Client: Which surface does this antibody Fv cover on its target, the Glu S.griseus protease inhibitor from Momordica charantia?

Target: SQCQGKRSWPQLVGSTGAAAKAVIERENPRVRAVIVRVGSPVTADFRCDRVRVWVTERGIVARPPAIG

Starting Fv: VH: QVQLVQSGAEVKKPGASVKVSCKGSGYTSTNYVDHWVRQAPGQRLEWIGEIISKSGNTKYNQKFKGRVTLTVDISASTAYMELSSLRSEDTAVYYCARIIIDEDTGKDEDIWGQGTLVTVSS VL: DVVMTQSPLSLPVTPGEPASISCRSSQSLLDDAGINYFNWYLQKPGQSPQLLIYGASKRDSGVPDRFSGSGSGTDFTLKISRVEAEDVGVYYCMQEMHDPYTFGQGTKVEIK

The two are predicted to dock like this:
Amino acid sequence: SQCQGKRSWPQLVGSTGAAAKAVIERENPRVRAVIVRVGSPVTADFRCDRVRVWVTERGIVARPPAIG
Amino acid sequence: QVQLVQSGAEVKKPGASVKVSCKGSGYTSTNYVDHWVRQAPGQRLEWIGEIISKSGNTKYNQKFKGRVTLTVDISASTAYMELSSLRSEDTAVYYCARIIIDEDTGKDEDIWGQGTLVTVSS
Amino acid sequence: DVVMTQSPLSLPVTPGEPASISCRSSQSLLDDAGINYFNWYLQKPGQSPQLLIYGASKRDSGVPDRFSGSGSGTDFTLKISRVEAEDVGVYYCMQEMHDPYTFGQGTKVEIK
């Protein structure tokens, strides 16, 4: 795999999902940030163009976002 | 029991600085966000800024940028707000509000300190 | 700044009656994932604010089910199905999507 550009954003834990999505997509224009509530079922695949942003029920980033 | 305890009331002269502390207890997570909010007498709540515990990253309401500094001491569960160049219109109750994040469950908990009255008078 | 406008600003109530408070945001608070970055707080007399409703409609832990929130985007409502004496205080709406985060003017609920 050849995922290009910035790959992780651990500093965004504690930001709102909306703010994190804006930062992620600005810093790596090859990815789309997808906001997902912790505990939601997701597919088990890997994608270089996706960053899942795991959020609390209030929409606060709970885990370090990263490509996958 | 989860609580935030803030430092005591302060009386200051114009031009001085004040530093308010906010210490948390009753929980073990070090993953939290502190918001600082003030309320002048008879006025609505006003957001000052936030600090993220793990990164130390801050965001400030531009109204206060240049005069406010937020810091956190994670090992002491304590956040600090310092406001400089005080004016009479800075007289208010200053609150810390902490959002504690459980990364495993996705639950969060919103807790407010008791407030700290800062009075600025000549 | 995003302006949060509450109505009414003063709400005298009789215990046992319903109450309703509206809040309008000058910009949408809904993101692509369907999250509204909108909260309701209650500040009881002499106390600090406490969270009642987050995400426009979800009750915080320990909040009685007589409180309910609804709305999305720009228009939001807090309802109290049967007001109790302990519900008096000032209710604030708040947005946390746009920098700077902003609060409404407050709605003072009191027993008449």

Consultant: It covers a patch of loops, strands and helical segments around Q11 to A19, I35 to V38, and V55 to A62. Numbering is sequential along each chain. Binder residues are always marked heavy or light, and the rest are the target's. All structures and binding outcomes here are a model's predictions, not measurements.

Client: What does the first step, heavy I52S/D110E with light G34D, do?

Consultant: Initially heavy I52 rests on G14, heavy D110 forms a salt bridge with R58, and light G34 grazes R37. The variant ranks slightly better and becomes the best design so far. Heavy S52 hydrogen-bonds to the V13 backbone, heavy E110 keeps the bridge, and light D34 has no stable partner. A small hydroxyl may suit that backbone, but no replacement is isolated.

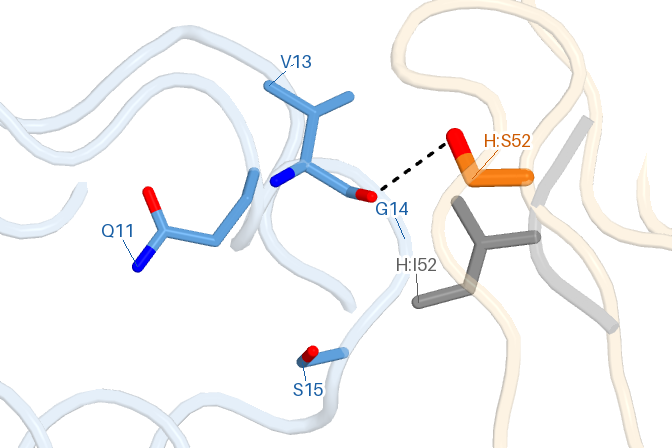
Heavy I52S near V13 and G14, with the old side chain gray, the new one orange and target residues blue. The close-ups each come from a single predicted structure, whose polar contacts are dashed; some don't hold up in repeat predictions, and the text doesn't count them.

Client: And heavy T105S/D108E with light D60Y?

Consultant: Heavy T105 skims V38, heavy D108 hydrogen-bonds to T56 and lies against R58, and light D60 makes no lasting contact. The ranking hardly moves, so these are dropped. The longer heavy E108 adds a hydrogen bond to the R58 backbone, perhaps offset by heavy E103 leaving A62.

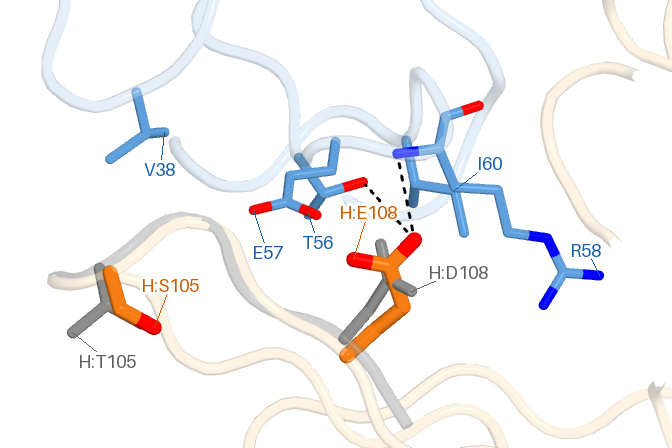
Heavy T105S/D108E with V38, T56 and R58.

Client: What about heavy T105S/D108E alone?

Consultant: From the same contacts with V38, T56 and R58, the pair is computed to be neutral and is not kept. The extra backbone bond reappears while contacts elsewhere come and go. Light D60Y apparently matters little.

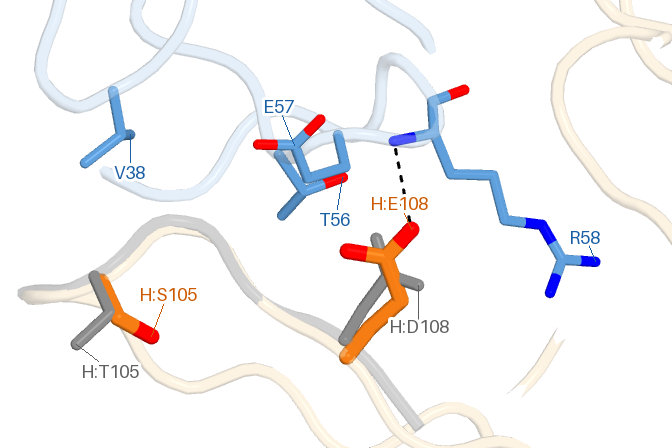
Heavy T105S/D108E beside V38 and T56 to R58.

Client: How does heavy G106T with light Y37L fare?

Consultant: Heavy G106 bonds backbone to backbone with E57, while light Y37 touches T16, A18 and G59 and hydrogen-bonds to the A18 backbone. This probably ranks worse and is set aside. Heavy T106 keeps its bond and adds contacts with V38 and E57, but light L37 retains only T16. Losing tyrosine's broad ring and hydroxyl may outweigh those gains.

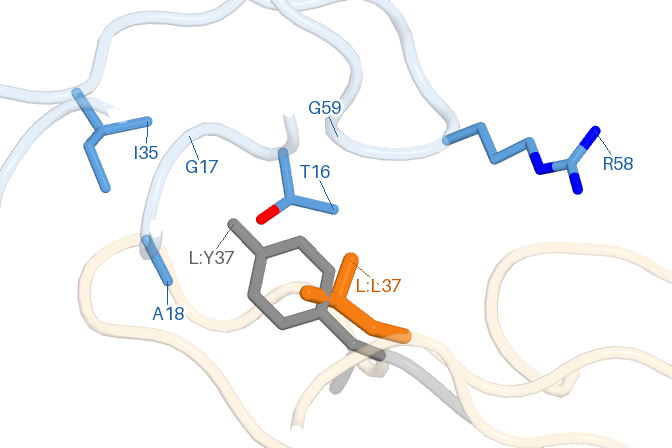
Light Y37L with T16, A18 and G59.

Client: Suppose heavy T105S/D108E comes with light F38L?

Consultant: The heavy pair starts at V38, T56 and R58, and light F38 has no persistent target contact. The combination is computed to be unfavorable and is discarded. The pair makes much the same contacts as when it is neutral alone, which implicates light L38, also off the target. Contacts don't explain this; perhaps phenylalanine supports its loop from within.

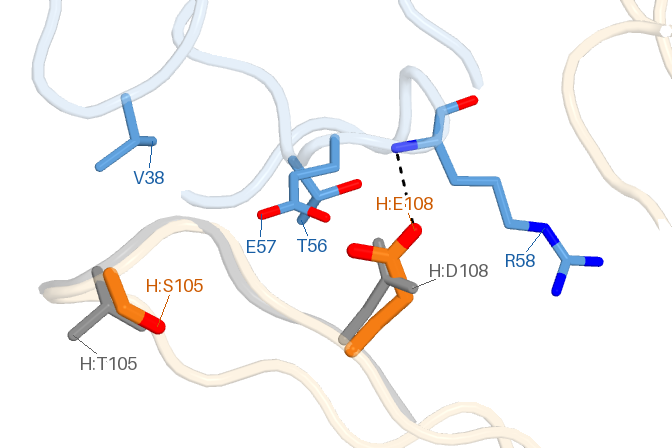
Heavy T105S/D108E near V38, T56 and R58.

Client: What of heavy E110K with light I35Q?

Consultant: Heavy E110 pairs with R58, and light I35 brushes target I35, R58 and G59. By the model, this variant is less likely to bind, so it is dropped. Both new side chains make only glancing contact, and R58 loses its salt bridges to both heavy E110 and light E96. Repulsion between lysine and arginine is a plausible cause, though the glutamine may contribute.

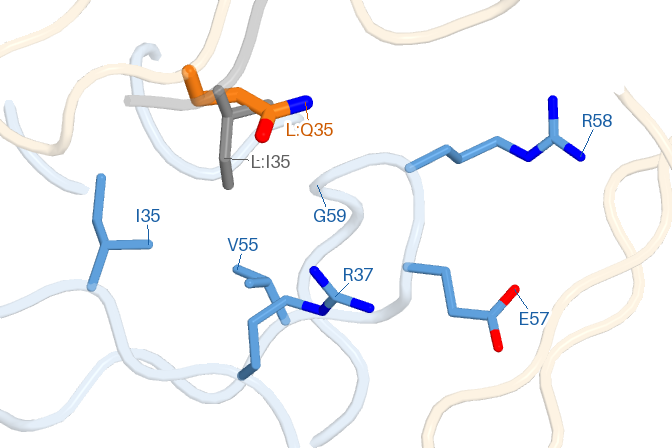
Light I35Q among target I35, E57, R58 and G59.

Client: And heavy T105S with light D60Y?

Consultant: Heavy T105 only just reaches V38, and light D60 has no steady partner. The result ranks about level and is not adopted. Neither new residue engages the target any further, which probably explains it.

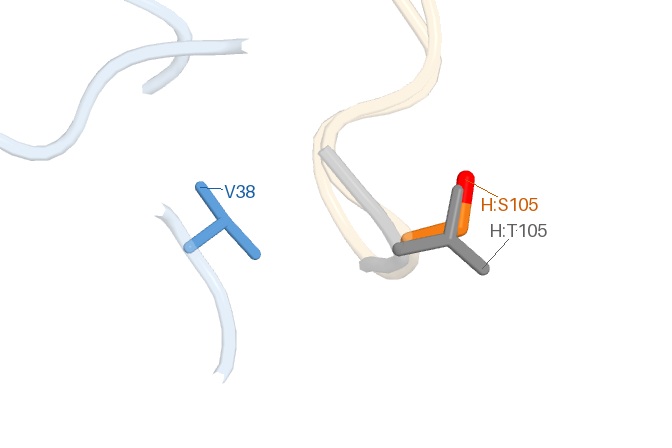
Heavy T105S beside V38.

Client: What happens with heavy E103Y/D108Q?

Consultant: Heavy E103 touches A62 and bonds through its backbone to R63; heavy D108 meets T56 and R58. Predicted binding is about unchanged, and the best design so far stands. Heavy Y103 keeps the backbone bond and lies against R63 and P64, while heavy Q108 still hydrogen-bonds to T56. Neither negative charge seems essential.

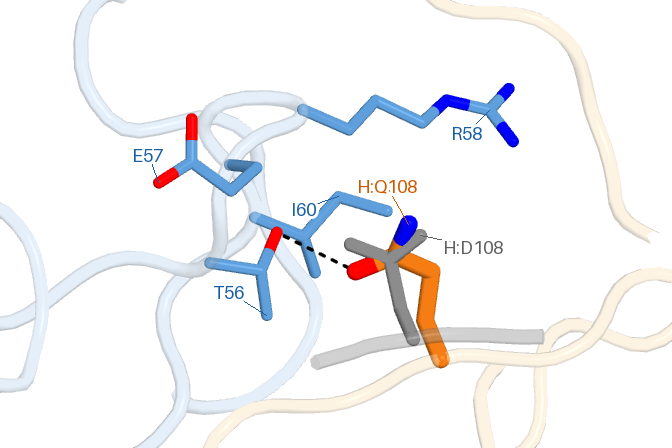
Heavy D108Q with T56 and R58.

Client: How about heavy E103D/T105S?

Consultant: Beforehand, heavy E103 meets A62 and R63, and heavy T105 grazes V38. This ranks about the same and is left behind. The shorter residues preserve those contacts, and a bond made through the backbone presumably depends little on the side chain.

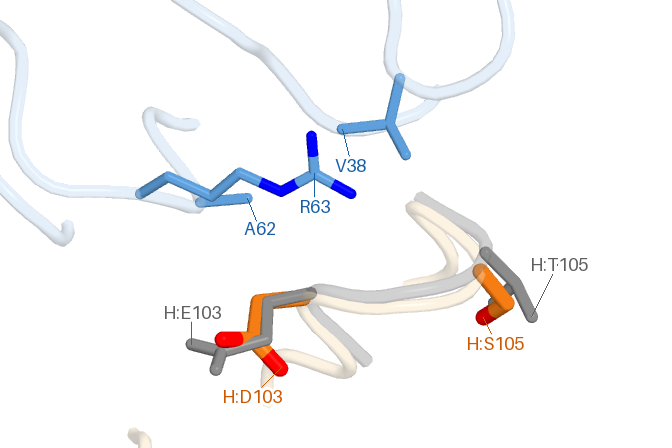
Heavy E103D/T105S with V38, A62 and R63.

Client: What does heavy S52V with light I35Q give?

Consultant: Heavy S52 bonds to the V13 backbone, and light I35 sits loosely by target I35, R58 and G59. The pair is computed to be probably unfavorable and is not kept. Valine has no hydroxyl and loses the bond, while light Q35 hydrogen-bonds to R37 and the R58 backbone. These new bonds may not repay the cost of shedding water, but either replacement could be responsible.

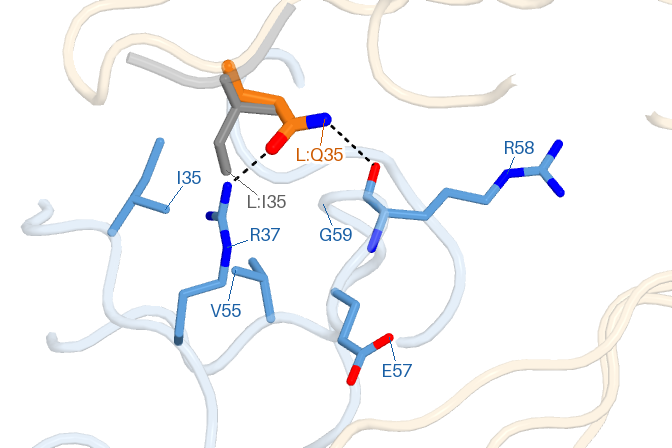
Light I35Q with R37, R58 and G59.

Client: And heavy I101L/E110D?

Consultant: Heavy I101 nestles against T56, I60 and A62, and heavy E110 bridges to R58. The model finds binding about equally likely, so nothing carries forward. Leucine keeps only I60, and aspartate keeps the bridge, suggesting that charge matters more than reach opposite R58.

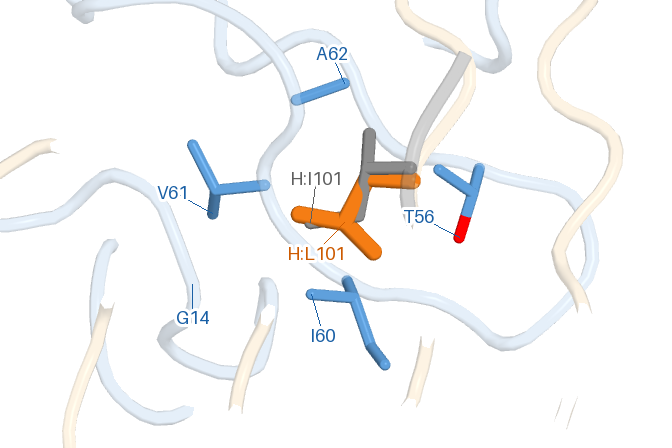
Heavy I101L with T56, I60 and A62.

Client: Where does heavy S52I/D104G/G106D land?

Consultant: Heavy S52 and heavy G106 bond to the backbones of V13 and E57 respectively, and heavy D104 skims V38 and R63. It ranks roughly even and is passed over. Both bonds disappear and heavy G104 has no stable contact, but heavy D106 forms a salt bridge with R63 and touches V38 and A62. Gains and losses may cancel.

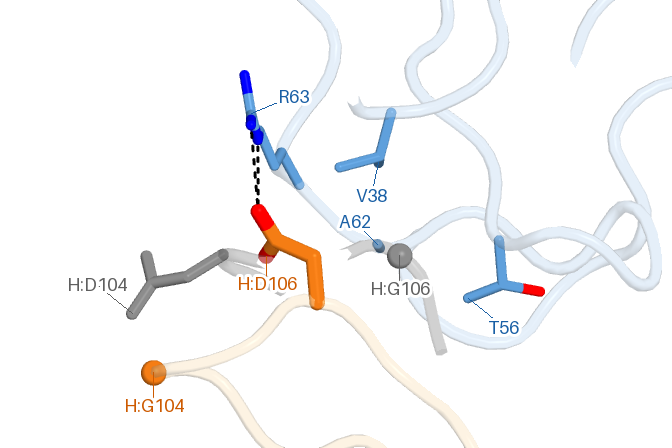
Heavy D104G/G106D with V38, A62 and R63.

Client: What about heavy E50F/E110D?

Consultant: Heavy E50 lightly touches G14 and S15, and heavy E110 pairs with R58. The change is computed to be neutral and is not retained. The ring remains just as loosely engaged and aspartate preserves the bridge, so there is seemingly little to gain.

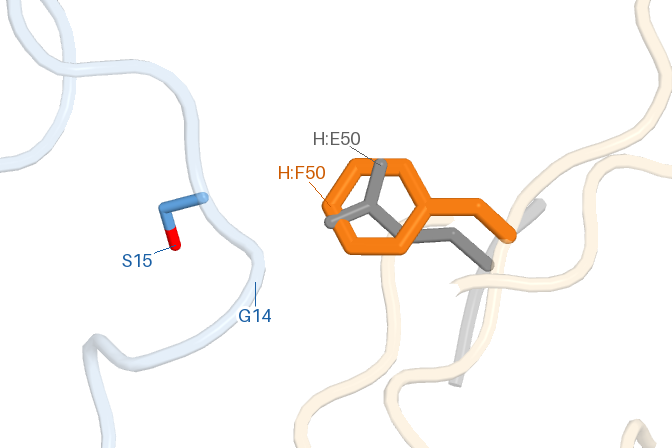
Heavy E50F beside G14 and S15.

Client: And heavy N31I/T105S/D108E?

Consultant: Heavy N31 hydrogen-bonds to the A62 backbone, and the other two meet V38, T56 and R58. By the model this is slightly more likely to bind, making it the best design so far. Heavy I31 gives up the bond and grazes V13, while the others keep their partners. Since that pair alone is neutral, heavy N31I seems to tip the balance, though its contacts don't show why.

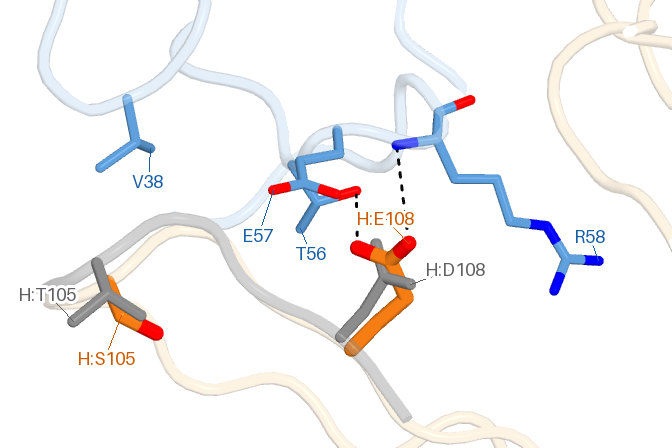
Heavy T105S/D108E alongside V38, T56 and R58.

Client: How does heavy V33T/G106T compare?

Consultant: Heavy V33 rests on G14, and heavy G106 shares a backbone bond with E57. The pair ranks slightly better, and both carry forward. Heavy T33 hydrogen-bonds to the G14 backbone, and heavy T106 adds packing on V38 while keeping its bond, although heavy S52 loses its bond to V13. Either threonine may help, which casts more suspicion on light Y37L in the earlier pairing.

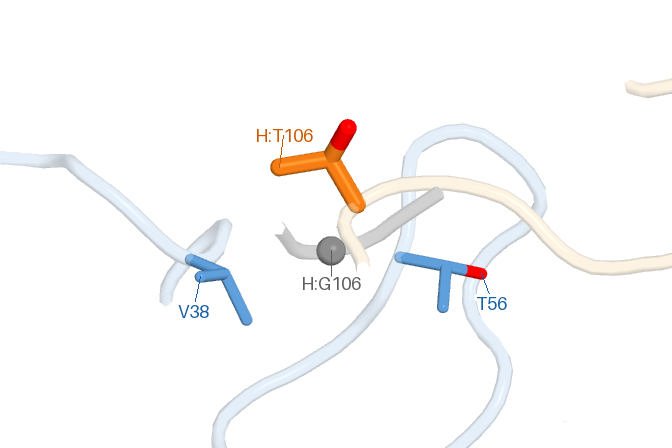
Heavy G106T with V38 and T56.

Client: What comes of heavy I101L with light Y54G?

Consultant: Heavy I101 now leans on I60, while light Y54, in the framework, hydrogen-bonds to E57 and lies against E57 and R58. The step is computed to be favorable, and both replacements stay. Heavy L101 makes only faint contacts, light G54 scarcely reaches R58, and heavy T106 loses its E57 bond, so contacts don't explain the gain. Removing the ring might let neighbors settle, but neither replacement is tested alone.

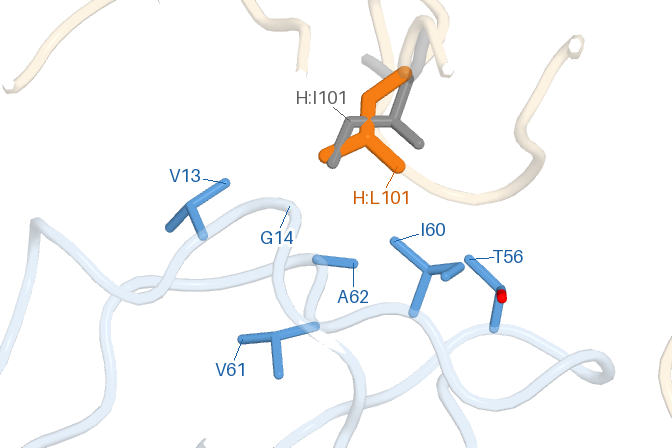
Heavy I101L among V13, G14, T56 and I60 to A62.

Client: Which design is best overall?

Consultant: The one from that step, which ranks far better than the start. It carries heavy N31I/V33T/I52S/I101L/T105S/G106T/D108E/D110E and light G34D/Y54G.

Final Fv: VH: QVQLVQSGAEVKKPGASVKVSCKGSGYTSTIYTDHWVRQAPGQRLEWIGEISSKSGNTKYNQKFKGRVTLTVDISASTAYMELSSLRSEDTAVYYCARIILDEDSTKEEEIWGQGTLVTVSS VL: DVVMTQSPLSLPVTPGEPASISCRSSQSLLDDADINYFNWYLQKPGQSPQLLIGGASKRDSGVPDRFSGSGSGTDFTLKISRVEAEDVGVYYCMQEMHDPYTFGQGTKVEIK

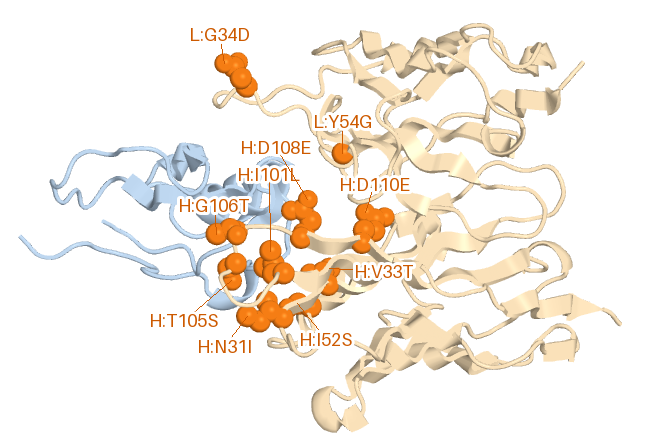
The final complex, with the target pale blue, the binder pale orange and side chains that differ from the start as orange spheres.

Client: So what does this target want from a binder?

Consultant: The predictions favor acids around R58: light E96, plus glutamate or aspartate at heavy 110. Heavy 108 suits a hydrogen-bonding partner for T56, charged or not, and in the final design light K58 pairs with E57. Light Y37 spreads its ring over T16 to A18 and G59, with nonpolar support from light I35 and light M97. Small hydroxyl side chains at heavy 33 and heavy 52 appear to suit the V13 and G14 loop, as threonine at heavy 106 suits V38. Isoleucine at heavy 31, and leucine at heavy 101 together with glycine at light 54, are favored for less clear reasons.

The predictions argue against light F38L and, with less certain attribution, against a positive charge at heavy 110, leucine at light 37 and glutamine at light 35.